Target, 5938_t:CDS:1 from Paraglomus: MAQELFASIIASMHLQNLFSTLHNKKHEKPSEILRDTFGFLLKRQESSIPETGLGVYLHGRAKKGYIVSMYPGTIYFSGDPMFLVSLNNSYILKCTNGFFFDGKPYGLSKYIFKSLYKRINYPGVFPTCDISWLEKNDEDLKNPLTIGQFVNNGTSIYKANVRYQELEIDSLPIELWKYIPNIHYANNESIAKAKKVVVLVATRDIKDEELFSTYIDVS

Starting minibinder: SIRKEYLKTYEELDEVLDEKDLVGEPEFQKILKELQKKFKNVEDASDDELEDLIEELRKFIKKAEEKS

The site comprises two helical stretches of the target, around F83–V85 and L108–K118, and nearby residues including P81, L87, K104, G107 and Y185. The binder has three helices and 68 residues, so every higher residue number below belongs to the target. All structures and binding effects are computed, and none has been tested experimentally. Each candidate is made from, and compared with, the best design so far, called the parent sequence.

## Candidate 1: D14W and F39L

Binder D14 forms a salt bridge with target K104, lies against G107 and hydrogen-bonds to the L108 backbone, while F39 rests on F83. The predicted effect of D14W with F39L is strongly negative. No reliable bound arrangement emerges. Tryptophan's bulk and lack of charge are plausible causes, although F39L may contribute.

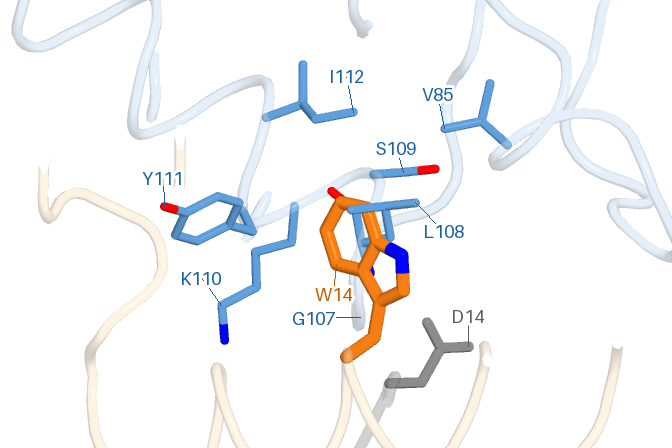
D14W overlaid on the parent's pose, with the old side chain gray, the new one orange and target V85 and G107–I112 blue. Only one of the repeated predictions is pictured each time, with dashes for its possible hydrogen bonds; only those that persist from model to model count as bonds in the text.

## Candidate 2: Y10H

Y10H replaces a tyrosine that contacts target L84 and L108 and hydrogen-bonds to the L84 backbone. It is predicted to improve binding and enters the parent sequence. Histidine keeps only the packing against L84. A smaller ring may fit more easily, but the contacts do not explain the gain.

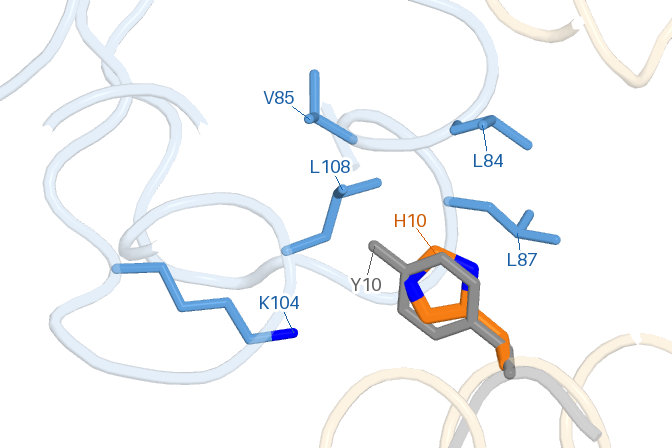
Y10H among target L84, V85, L87, K104 and L108.

## Candidate 3: H10W and V42E

Binder H10 sits against target L84, and loop residue V42 against F83 and L87. With H10W and V42E, the candidate is far inferior by the score. W10 meets L87 instead of L84, and E42 retains only F83. An oversized ring, a charge beside nonpolar surface, or both could be responsible.

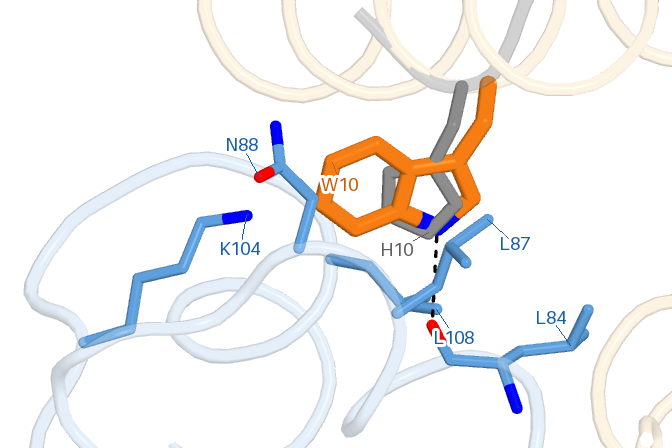
H10W near target L84, L87, N88, K104 and L108.

## Candidate 4: D14I and L35I

D14I changes the aspartate that engages target K104, G107 and L108, and L35I changes a leucine that grazes L84. The pair is predicted to weaken binding greatly, and the binder cannot be placed with confidence. As in candidate 1, loss of the carboxylate is the likely cause, though neither candidate isolates it.

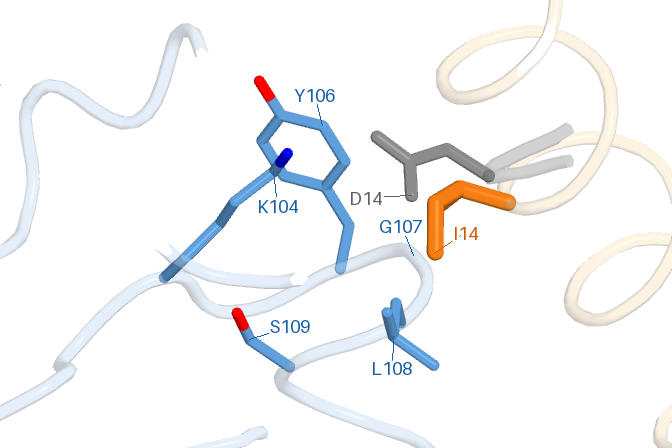
D14I superimposed on the parent's pose beside target K104 and Y106–S109.

## Candidate 5: L17R

L17, in the binder's first helix, nestles against target G107, L108 and Y111. L17R is predicted to impair binding severely. The modelled complex is too uncertain to assign contacts, but a long, charged side chain probably suits this largely nonpolar patch poorly.

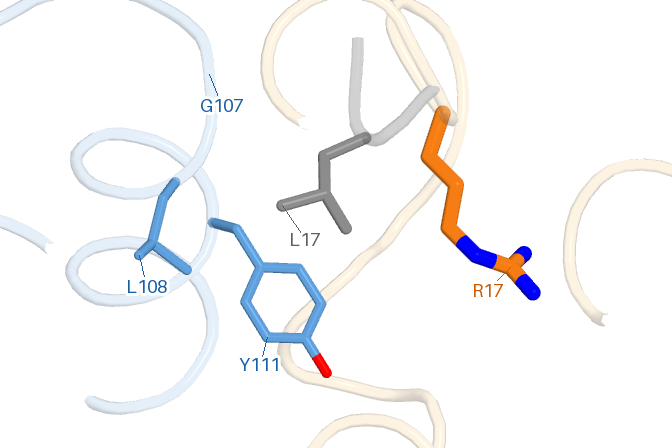
L17R overlaid on the parent's pose with target G107, L108 and Y111.

## Candidate 6: L17M and V23L

L17M alters the same leucine, while V23L alters a binder loop residue touching target Y111, K114 and K118. The predicted effect is negative. M17 keeps the leucine's partners, and L23 exchanges K118 for S115. Both remain hydrophobic, which suggests that shape matters at one or both positions.

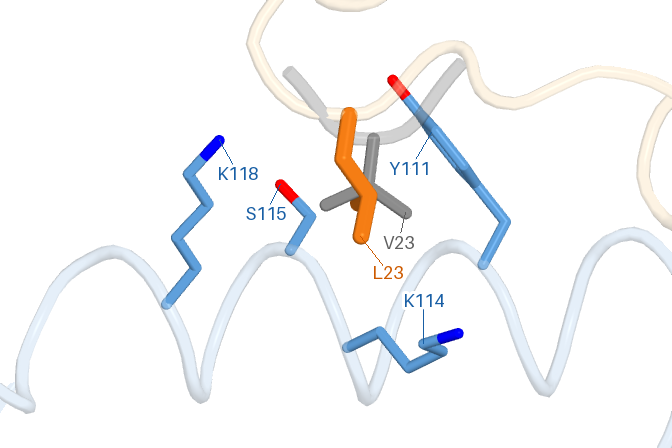
V23L beside target Y111, K114, S115 and K118.

## Candidate 7: L17I and Q36M

L17I, at the position facing target G107, L108 and Y111, is paired with Q36M in the second helix. Q36 lies against P81 and L84 and hydrogen-bonds to their backbones. This candidate is inferior by the score. I17 retains the leucine's partners, M36 loses the hydrogen bonds but adds I112 and Y185, and binder L22 gains Y111. These contacts do not reveal which replacement is costly.

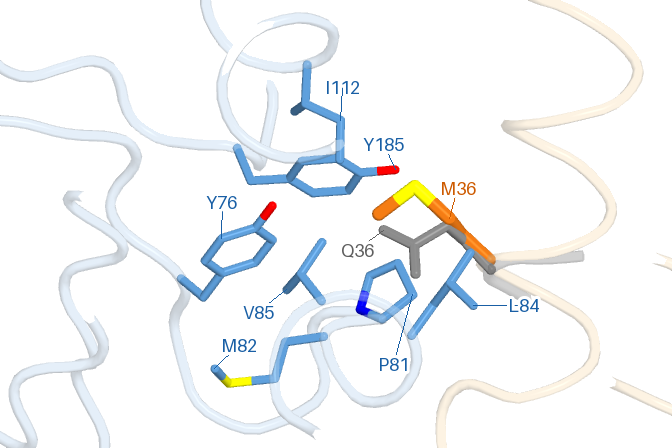
Q36M among target residues including P81, L84, I112 and Y185.

## Candidate 8: V23Y

V23Y introduces an aromatic ring where the binder's valine meets target Y111, K114 and K118. Binding is predicted to weaken sharply, and no dependable pose is found. Tyrosine may be too large for the space between this loop and the target helix.

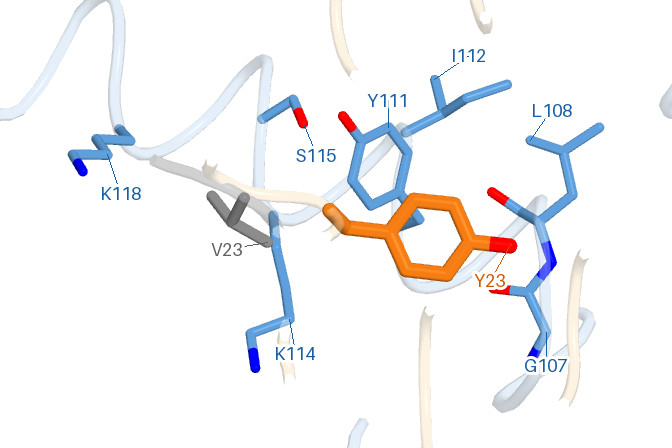
V23Y superimposed on the parent's pose near target Y111, K114, S115 and K118.

## Candidate 9: Q36M and K37E

Q36M again replaces the glutamine bonded to target P81 and L84, now alongside K37E, at a lysine that only brushes P81. The predicted effect is positive, and both replacements join the parent sequence. M36 contacts P81, I112 and Y185, and E37 settles against P81, while binder F39 loosens from F83 and V42 leaves L87. Methionine's hydrophobic reach may help, but given candidate 7, any benefit appears to depend on context, and K37E could account for the gain.

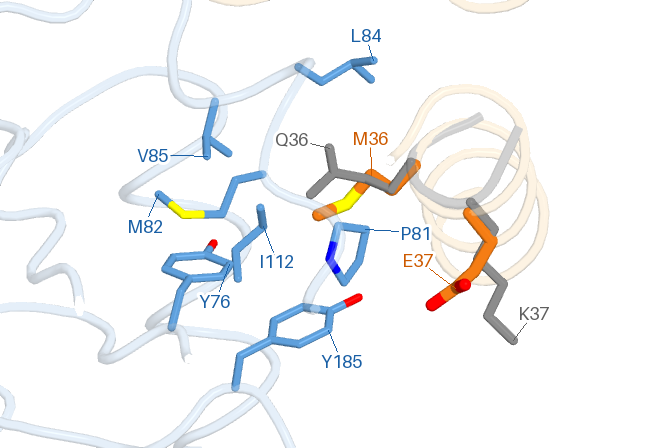
Q36M and K37E with target residues including P81, L84, I112 and Y185.

## Candidate 10: F39Y and F60L

Binder F39 now only skims target F83 and L84, and F60, in the third helix, makes no persistent target contact. F39Y with F60L leaves predicted binding about the same and is not retained. Y39 grazes F83, while binder F28 gains Y111 and L35 gains L84. Additional contacts evidently need not bring an advantage.

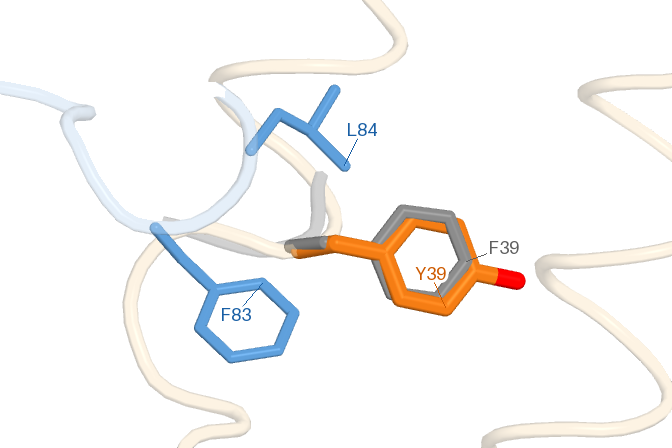
F39Y beside target F83 and L84.

## Candidate 11: L22V

L22V shortens a binder loop residue in marginal contact with target Y111. It is predicted to impair binding. V22 actually engages Y111 more fully, so the contacts offer no explanation. Valine's branching near the backbone might disturb the loop.

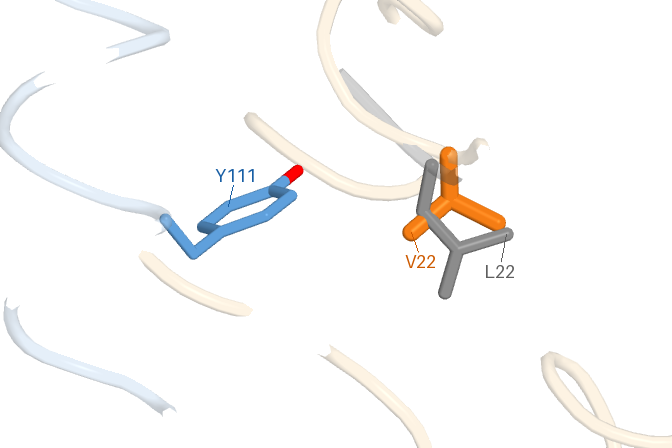
L22V next to target Y111.

## Candidate 12: E66A

E66A removes a charge from the binder's third helix, at a position without lasting target contact. The predicted effect is essentially neutral, and the parent sequence stands. Alanine also stays clear of the target, which probably explains the indifference.

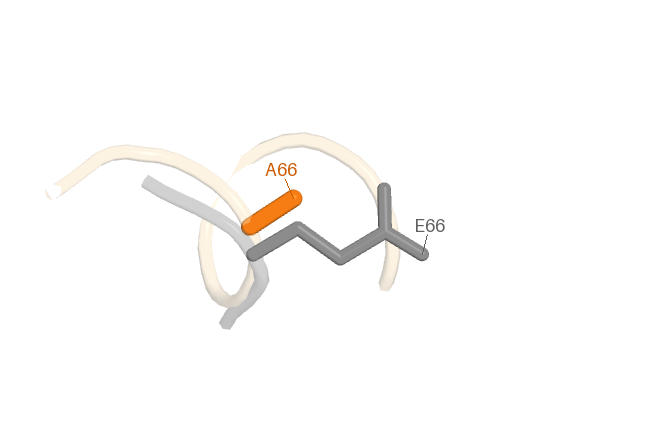
E66A, with no target residue near enough to draw.

## Candidate 13: Y6L and Q29E

Binder Y6 leans on target L87, while Q29 lightly touches Y111 and S115. Together, Y6L and Q29E are predicted to strengthen binding, and both are carried forward. L6 reaches F83 as well as L87, and E29 lies against Y111 and hydrogen-bonds to S115. Binder L7 also gains a backbone hydrogen bond to N88, and H10 meets L87. Better nonpolar fit, the new polar contacts, or both may underlie the gain.

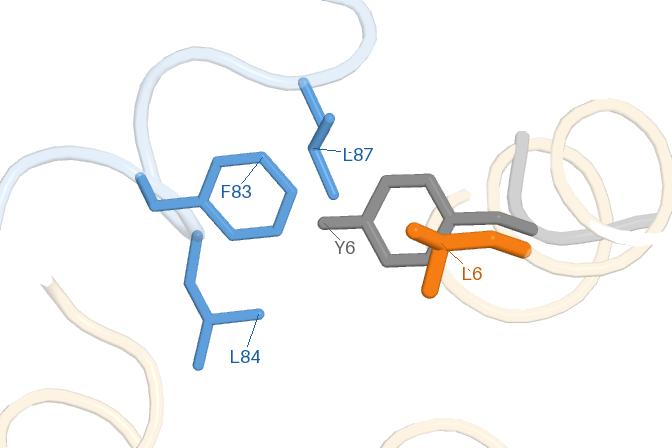
Y6L beside target F83, L84 and L87.

## Candidate 14: L17I and L32I

Binder L17 and L32 both contact target L108 and Y111, with L17 also touching G107. With L17I and L32I, the candidate is about level by the score and is not adopted. The isoleucines keep those partners, binder L22 gains Y111, and E29 trades its S115 hydrogen bond for a backbone one with Y111. Isoleucine thus seems tolerable at position 17 in this setting, which cautions against blaming it alone for candidate 7.

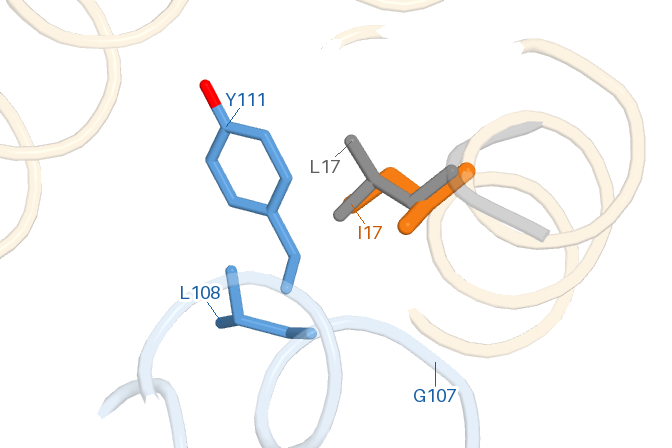
L17I against target G107, L108 and Y111.

## Candidate 15: L17Y and D18L

L17Y enlarges the residue facing target G107, L108 and Y111. D18L replaces an aspartate that touches Y106 and hydrogen-bonds to the G107 backbone. The predicted effect is strongly negative. Y17 retains only Y111, which L18 scarcely reaches. Binder H10 and L13 gain L108 and L57 gains L84, but the D14–K104 salt bridge and the L7–N88 contacts disappear. The first helix seems to shift, through added bulk, the lost hydrogen bond, or both.

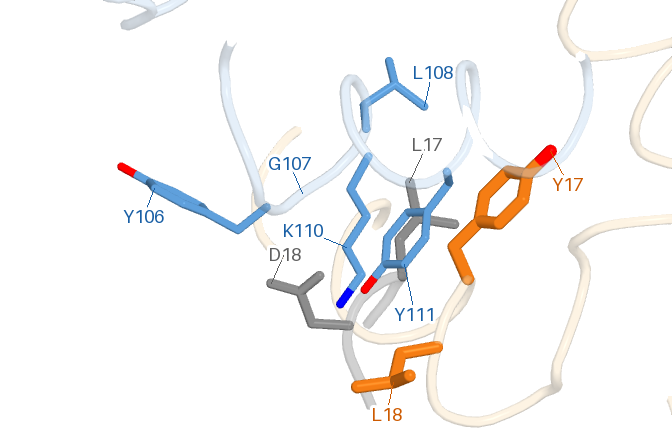
L17Y and D18L near target Y106, G107, L108, K110 and Y111.

## Final design and target preferences

The best design overall is candidate 13: SIRKELLKTHEELDEVLDEKDLVGEPEFEKILKELMEKFKNVEDASDDELEDLIEELRKFIKKAEEKS

It carries Y6L, Y10H, Q29E, Q36M and K37E, is far superior to the start by the score, and has a confidently predicted interface.

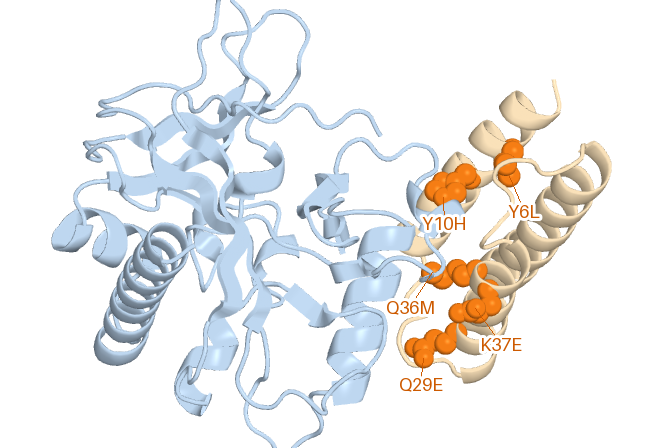
The final complex, with the target pale blue, the binder pale orange and side chains that differ from the start as orange spheres.

The predictions favor moderately sized hydrophobic side chains flanked by well-placed polar groups. Binder L17 and L32 cover target L108 and Y111, with isoleucines tolerated as a pair, and a compact V23 fits beside Y111, K114 and K118. D14 pairs with K104 and the L108 backbone, while D18 bonds to the G107 backbone. Both aspartates appear worth keeping, although neither is replaced alone.

Around target F83, L84 and L87, the favored binder has nonpolar L6, L7, V42 and L53, plus histidine rather than tyrosine at position 10, which hydrogen-bonds to the L84 backbone in the final complex. The second helix contributes E29 as a hydrogen-bond acceptor for S115, flexible M36 across P81, L84, I112 and Y185, and E37 against P81. Support for L6 with E29, and for M36 with E37, applies only to the pairs.

The predictions disfavor arginine at binder position 17, tyrosine at 23 and valine at 22. Paired replacements also argue, less directly, against hydrophobic residues at 14 or 18, bulkier aromatic side chains at 10 or 17, and a negative charge at 42.